Client: How does the starting nanobody sit on this YARHG domain-containing protein from a Verrucomicrobiota bacterium?

Target: MFPETRTRRLTAADVAGWDEDKLRYAINEIYARGGYDFATPEIKDIFMRLSWYNDRVVIGRSQDEAARHLSPLENANLEFLQRIRQARVH

Starting nanobody: QVQLVESGGGSVQAGGSLRLSCAASGNTDNVHTMGWFRQGPGKEREGVASILRVYGSTYYTDSVKGRFTISQDNAKNTIYLQMNSLKPEDTAMYFCAGFVRITLRNLKPGSWDYWGRGTQVTVSS

Co-folded model of the target and the binder:
Amino acid sequence: MFPETRTRRLTAADVAGWDEDKLRYAINEIYARGGYDFATPEIKDIFMRLSWYNDRVVIGRSQDEAARHLSPLENANLEFLQRIRQARVH
Amino acid sequence: QVQLVESGGGSVQAGGSLRLSCAASGNTDNVHTMGWFRQGPGKEREGVASILRVYGSTYYTDSVKGRFTISQDNAKNTIYLQMNSLKPEDTAMYFCAGFVRITLRNLKPGSWDYWGRGTQVTVSS
Repeated sequence: MFPETRTRRLTAADVAGWDEDKLRYAINEIYARGGYDFATPEIKDIFMRLSWYNDRVVIGRSQDEAARHLSPLENANLEFLQRIRQARVH
Repeated sequence: QVQLVESGGGSVQAGGSLRLSCAASGNTDNVHTMGWFRQGPGKEREGVASILRVYGSTYYTDSVKGRFTISQDNAKNTIYLQMNSLKPEDTAMYFCAGFVRITLRNLKPGSWDYWGRGTQVTVSS
């Protein structure tokens, strides 16, 4: 549900109105595209209800392995969103 | 502030159908989960169904599975509850609720942030 994370570089303006849950799930969705096997059961349950994730998930795949299956653009947006979350903790 | 307004309640004979609507207004951007709760005579409020706005994923209490369908129209900030094969035990005040977290299986009323005033559903034998 965050198609922009794979189609263009996100900016601070794009995410200024996003709350923590929206940031978390944008990041989770990027990892899901890489086939990450979510360790947290509630998160996995949410994504397992999406047919595209069922086609991609690889049992036991780590976040690091999932990132290797993402485009350079998706990885850039992943790093950007992680920086935004980190900055808001301060 | 978030305001939730239910409509569509009424009286129906057992086996009948009703469709409830809940229109949300105000600062709804951080309402990530919406749901329906009900409170029957002399009973505590119980969760009926929930829906994630971002993914459309749904969850139902066991007693309504296969009979009730929760859905959404995000362009209208509205959720619906289609209630089929209604039984007298479905008689209750039905409440729309909103939650500021993304969660699928939370049907516990005490954690939810926003509430409508409710709409009465009465199912006669």

Consultant: The structures, and whether each change helps or hurts binding, are computed predictions that no measurement confirms. Numbering runs sequentially along each chain, not by an antibody scheme.

In the nanobody's CDR2, Y55 lies against target M1, Y25, I46, F47 and L50 and hydrogen-bonds to target E29. Binder L52 and L104 also cover target I46. In CDR1, N30 and H32 meet target D19. In CDR3, I102 rests on target D21 and Y25, while R101 and R105 form salt bridges with target D21 and D45, respectively.

Client: What does Y55->L/S57->Y do to the nanobody?

Consultant: It is expected to hurt badly, so the start remains the baseline. No reliable binding pose emerges. Leucine cannot make the hydrogen bond to target E29, and a tyrosine at 57 may crowd target I46 and R49, which serine only grazes. Either could be responsible.

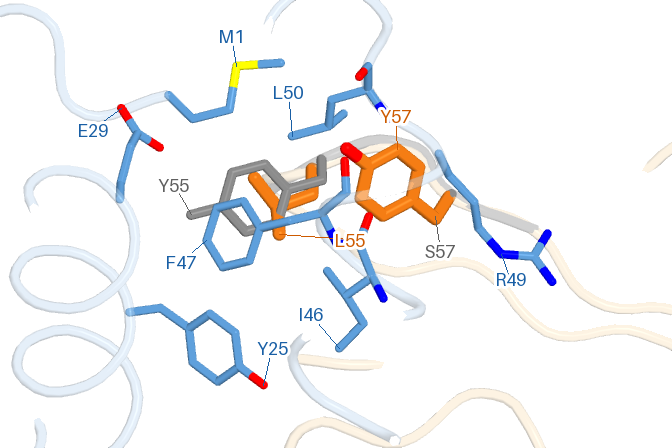
Y55->L/S57->Y overlaid on the baseline pose, with old side chains gray, new ones orange, and target residues, including E29, I46 and R49, blue. Here and below, any dashes link polar atoms that lie close in one sampled model; the text goes by what most predictions agree on, which may be fewer bonds.

Client: And V100->N/R105->P?

Consultant: This variant is predicted to stabilize the complex and becomes the baseline. Position 100 still only brushes target D19 and D21. Proline gives up the salt bridge to target D45 but removes a positive charge near target R49. Binder H32 gains contact with target K22, and binder L104 with target D45, while binder V54 leaves target M1. Less repulsion or a stiffer loop may explain the gain.

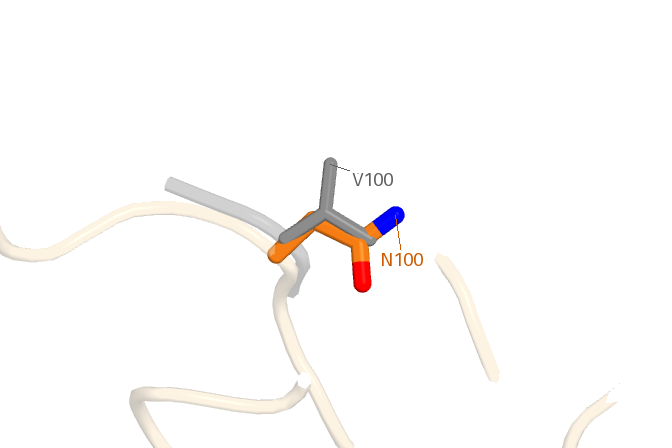
V100->N, with no target residue near enough to be drawn.

Client: What about L52->Y/Y55->R/S57->A?

Consultant: It is predicted to destabilize the complex severely, and the nanobody has no dependable placement. Arginine would put a charge against hydrophobic target I46, F47 and L50, and tyrosine may be too large where binder L52 meets target I46.

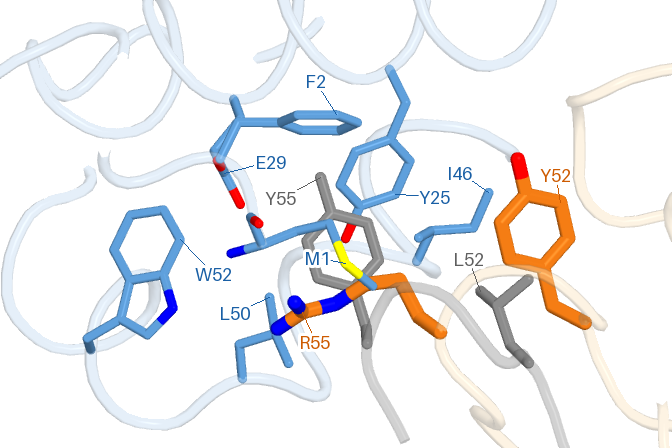
Y55->R and L52->Y beside target Y25, E29, I46 and L50.

Client: How does S57->L/T58->E fare?

Consultant: It is expected to help, and both substitutions join the baseline. Where serine hardly reaches target R49 and L50, leucine nestles against both, plausibly burying nonpolar surface, including the arginine's hydrocarbon stem. Binder E58 loses the backbone hydrogen bond that threonine makes to target R49, though its negative charge may suit that neighbor.

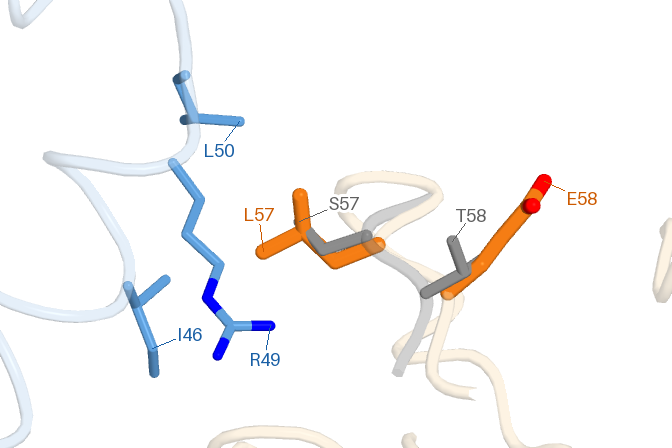
S57->L/T58->E with target I46, R49 and L50.

Client: What happens with F99->L/I102->F?

Consultant: That is expected to hurt, so the baseline stands. Position 99 has no lasting target contact either way. Binder F102 keeps isoleucine's backbone hydrogen bond to target D21 and its packing against target D21 and Y25. However, binder R101 loses its packing and salt bridge with target D21, which may be the cost.

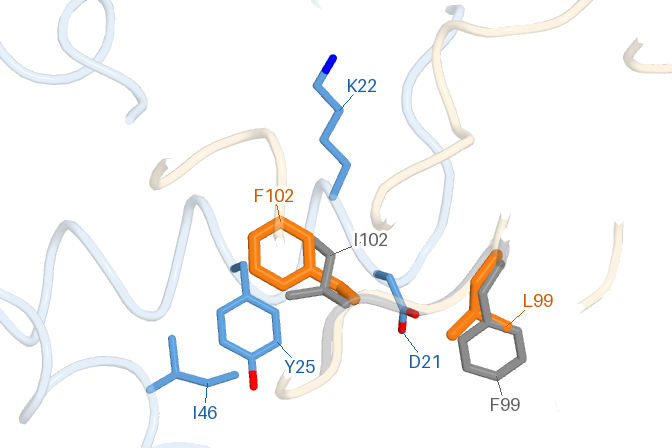
F99->L/I102->F with target D21, K22, Y25 and I46.

Client: And F99->L/I102->F/G110->E?

Consultant: This too is predicted to destabilize the complex. Position 110 stays off the target as glycine or glutamate, and binder R101 again loses its hold on target D21.

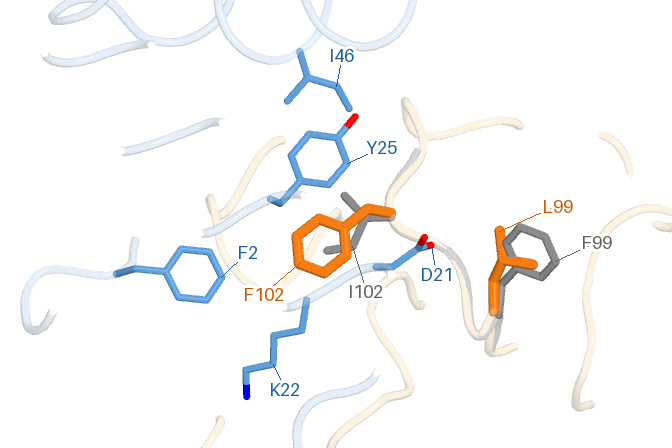
F99->L and I102->F in the variant containing G110->E, near target D21, K22 and Y25.

Client: What about L52->E/I102->M/L104->F?

Consultant: It is expected to hurt greatly, and no trustworthy pose results. Both original leucines lie against target I46. Placing a carboxylate on that nonpolar side chain is probably costly, though the two CDR3 substitutions may contribute.

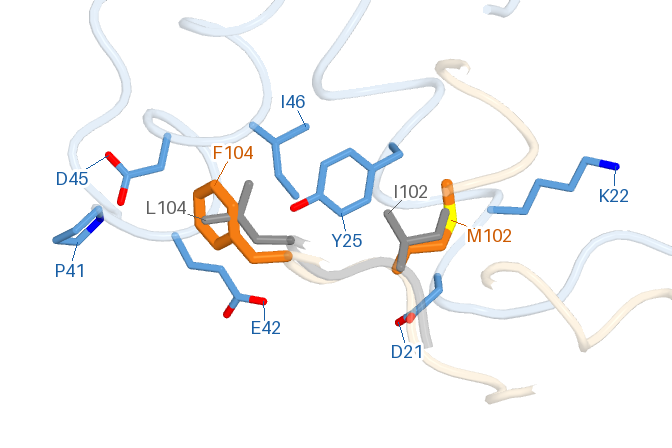
I102->M and L104->F overlaid on the baseline pose, with target D21, Y25, D45 and I46.

Client: How about F99->L/I102->F/P105->N?

Consultant: This variant is predicted to stabilize the complex, and all three substitutions enter the baseline. Binder F102 now reaches target K22 as well as D21 and Y25, and binder E58 gains a backbone hydrogen bond to target R49. Binder R101 still loses target D21, and binder L104 leaves target D45.

Only P105->N separates this from the unfavorable F99->L/I102->F, so it makes the difference in this background. Neither residue at 105 steadily touches the target, which suggests that asparagine lets the loop settle differently.

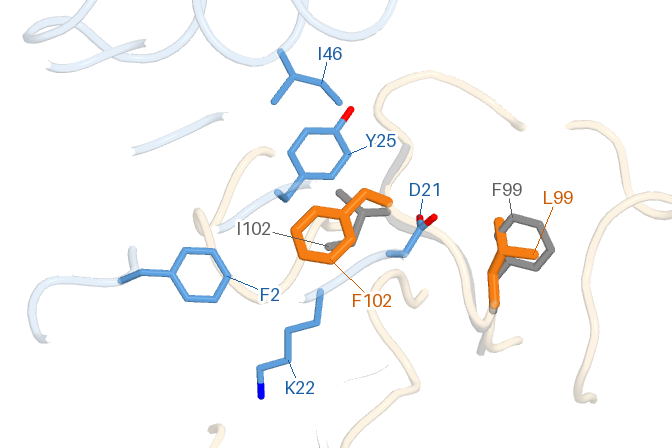
F99->L and I102->F in the variant containing P105->N, near target D21, K22 and Y25.

Client: What does H32->F/R101->Y do?

Consultant: It is predicted to destabilize the complex sharply, leaving the binding pose uncertain. Phenylalanine cannot reproduce histidine's hydrogen bond to target D19. Replacing binder R101 removes a like charge near target R24, but two large aromatic rings may fit this charged patch poorly.

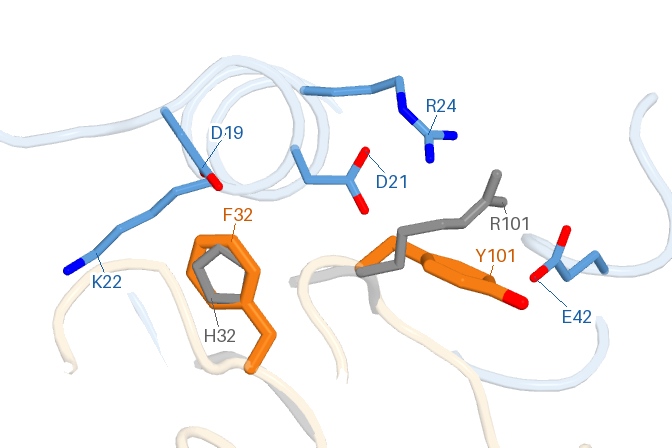
H32->F/R101->Y overlaid on the baseline pose, with target D19, D21, K22 and R24.

Client: And N30->L/Y55->F/R101->L?

Consultant: It is expected to hurt severely, with no reliable pose to inspect. In the baseline, binder N30 hydrogen-bonds to the backbone of target G17 and D19, and binder Y55 to target E29. Leucine and phenylalanine lack the necessary polar groups, a plausible cause, although R101->L cannot be excluded.

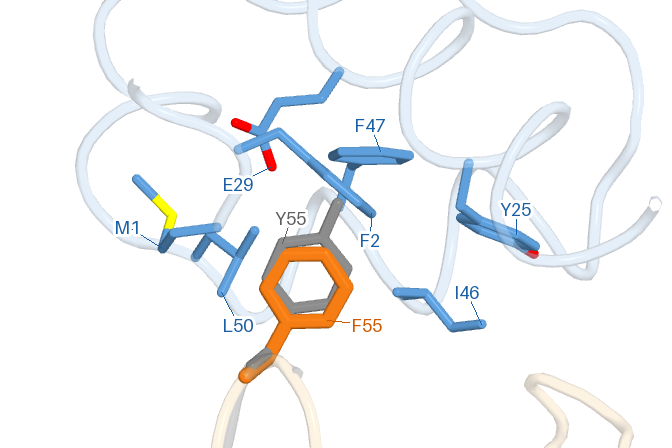
Y55->F overlaid on the baseline pose, among target M1, E29, I46, F47 and L50.

Client: What comes of L52->F/T103->I?

Consultant: The pair is predicted to destabilize the complex greatly. Binder F52 keeps target I46 and adds target Y25, so more contact need not mean a better fit. Binder I103 loses threonine's light touch on target E42 and I46, and binder N30 loses its bond to the target D19 backbone. The added bulk may shift the nanobody.

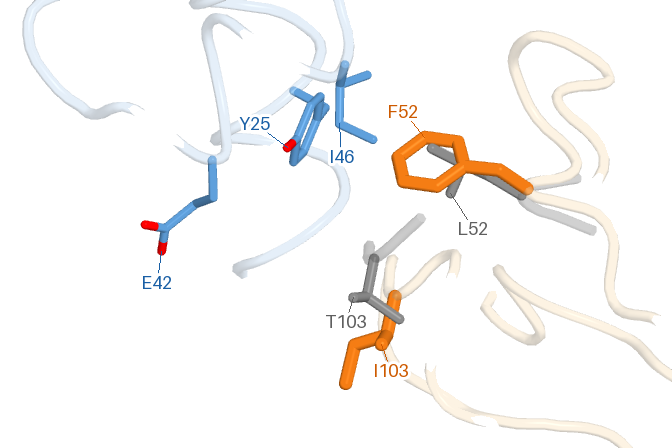
L52->F/T103->I with target Y25, E42 and I46.

Client: What about N30->V/F102->Y/L104->F?

Consultant: It is expected to hurt a great deal. Valine loses the hydrogen bonds to the backbone of target G17 and D19, and binder F104 keeps target R49 but leaves target I46. Binder H32 also parts from target K22, and binder V54 from target M1 and F2. Binder Y102 preserves phenylalanine's contacts, so suspicion falls more on the other two substitutions.

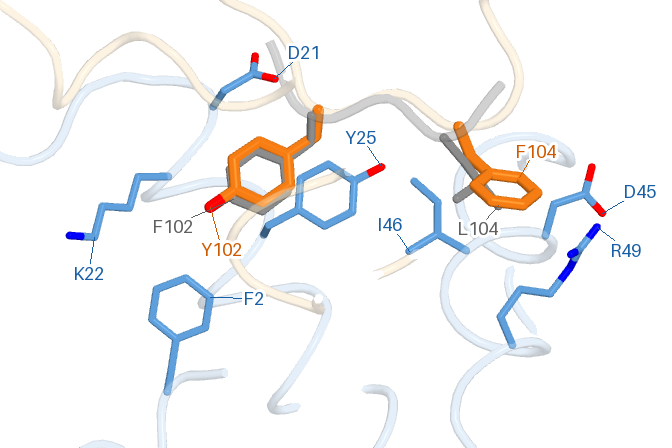
F102->Y and L104->F with target D21, K22, Y25, I46 and R49.

Client: And L57->M/T103->V?

Consultant: This one is expected to hurt. Methionine covers target I46, R49 and L50 as leucine does, while valine drops threonine's faint contact with target E42 and I46. These small differences do not clearly explain the result.

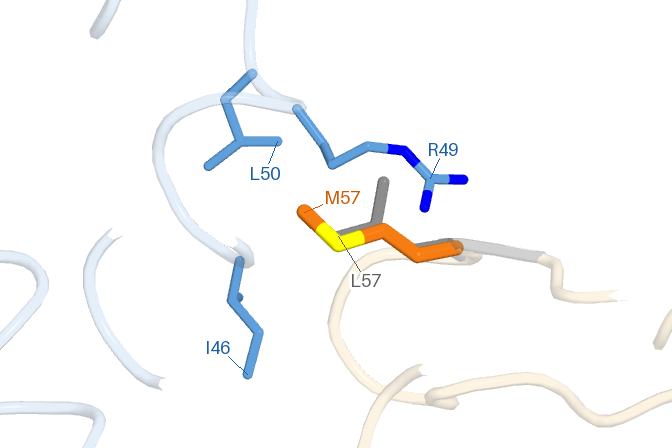
L57->M with target I46, R49 and L50.

Client: How does Y55->H/L57->F/F102->L fare?

Consultant: It is predicted to destabilize the complex strongly. Histidine hydrogen-bonds to target Y25 instead of E29 and no longer reaches target M1, I46 or F47, suggesting it is too short for this site. Binder F57 keeps leucine's partners, while binder L102 loses target K22. Binder N30 and V54 also lose their hydrogen bonds to the target backbone.

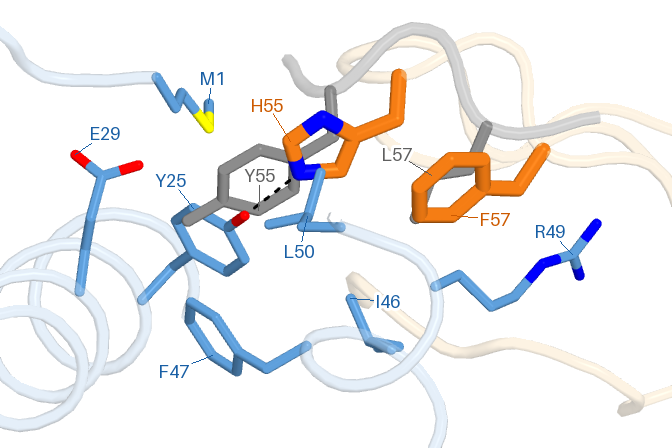
Y55->H and L57->F with target Y25, E29, I46, R49 and L50.

Client: What happens with H32->Y/F102->I/D113->N?

Consultant: It is expected to hurt badly. Binder Y32 retains histidine's contacts with target D19 and K22, binder I102 loses target K22, and position 113 stays off the interface. Binder N30 and V54 again lose their bonds to the target backbone, perhaps because the changed side-chain sizes displace the loops.

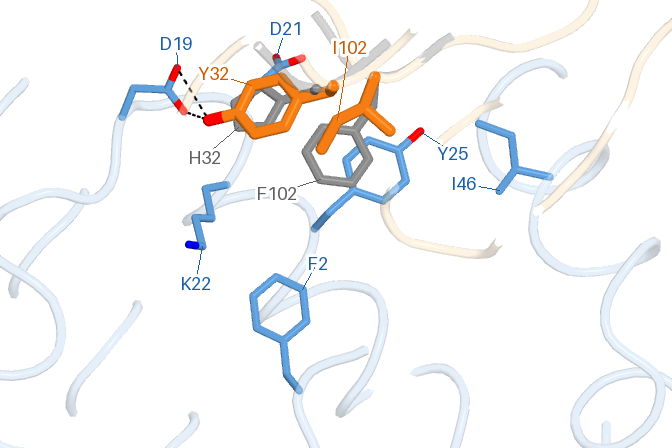
H32->Y and F102->I with target D19, D21, K22 and Y25.

Client: And Y55->D/F102->N?

Consultant: This variant is predicted to destabilize the complex severely and yields no credible pose. Small polar side chains replace two well-packed rings, and aspartate would probably be repelled by target E29.

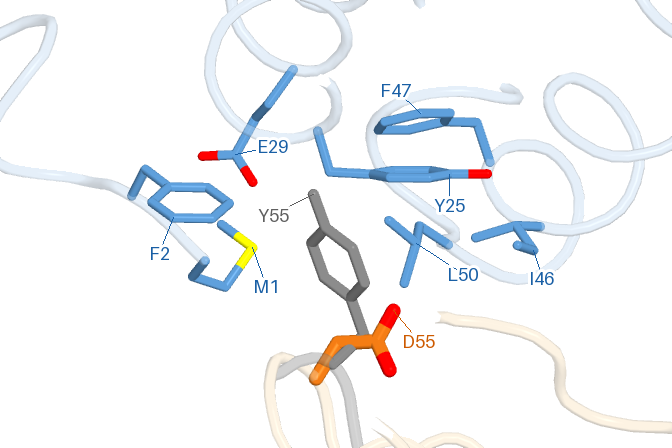
Y55->D overlaid on the baseline pose, among target Y25, E29, I46, F47 and L50.

Client: Which design is best overall?

Consultant: The one carrying S57->L/T58->E/F99->L/V100->N/I102->F/R105->N. Together these substitutions are predicted to stabilize the complex greatly relative to the start, and the interface is modelled with confidence.

Final nanobody: QVQLVESGGGSVQAGGSLRLSCAASGNTDNVHTMGWFRQGPGKEREGVASILRVYGLEYYTDSVKGRFTISQDNAKNTIYLQMNSLKPEDTAMYFCAGLNRFTLNNLKPGSWDYWGRGTQVTVSS

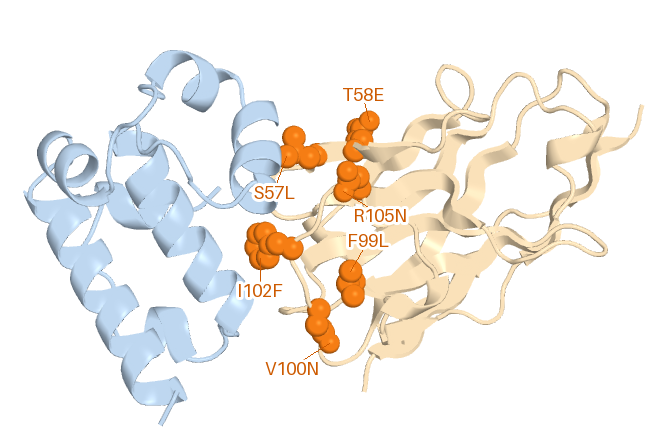
The whole final complex, with the target pale blue, the nanobody pale orange, and side chains that differ from the start as orange spheres.

Client: What does this target want from a binder?

Consultant: The predictions favor nonpolar cover over target I46, F47 and L50, bordered by hydrogen bonds. Binder Y55 supplies both, with a ring for that patch and a hydroxyl for target E29. Leucines at binder 52, 57 and 104 surround target I46, and the backbone bonds of binder V54 and E58 hold target M1 and R49.

Around target D19, the predictions favor compact hydrogen-bonding side chains, binder N30 and H32. Binder F102 spans target D21, K22 and Y25, but is favored only in the combination that includes L99 and N105, so loop residues outside the interface appear to matter too.

They argue against replacing binder Y55, putting charge or a ring at 52 or a ring at 104, enlarging 32, and making 30 or 103 nonpolar. Each of those substitutions comes with others, so these cautions are inferences from combinations.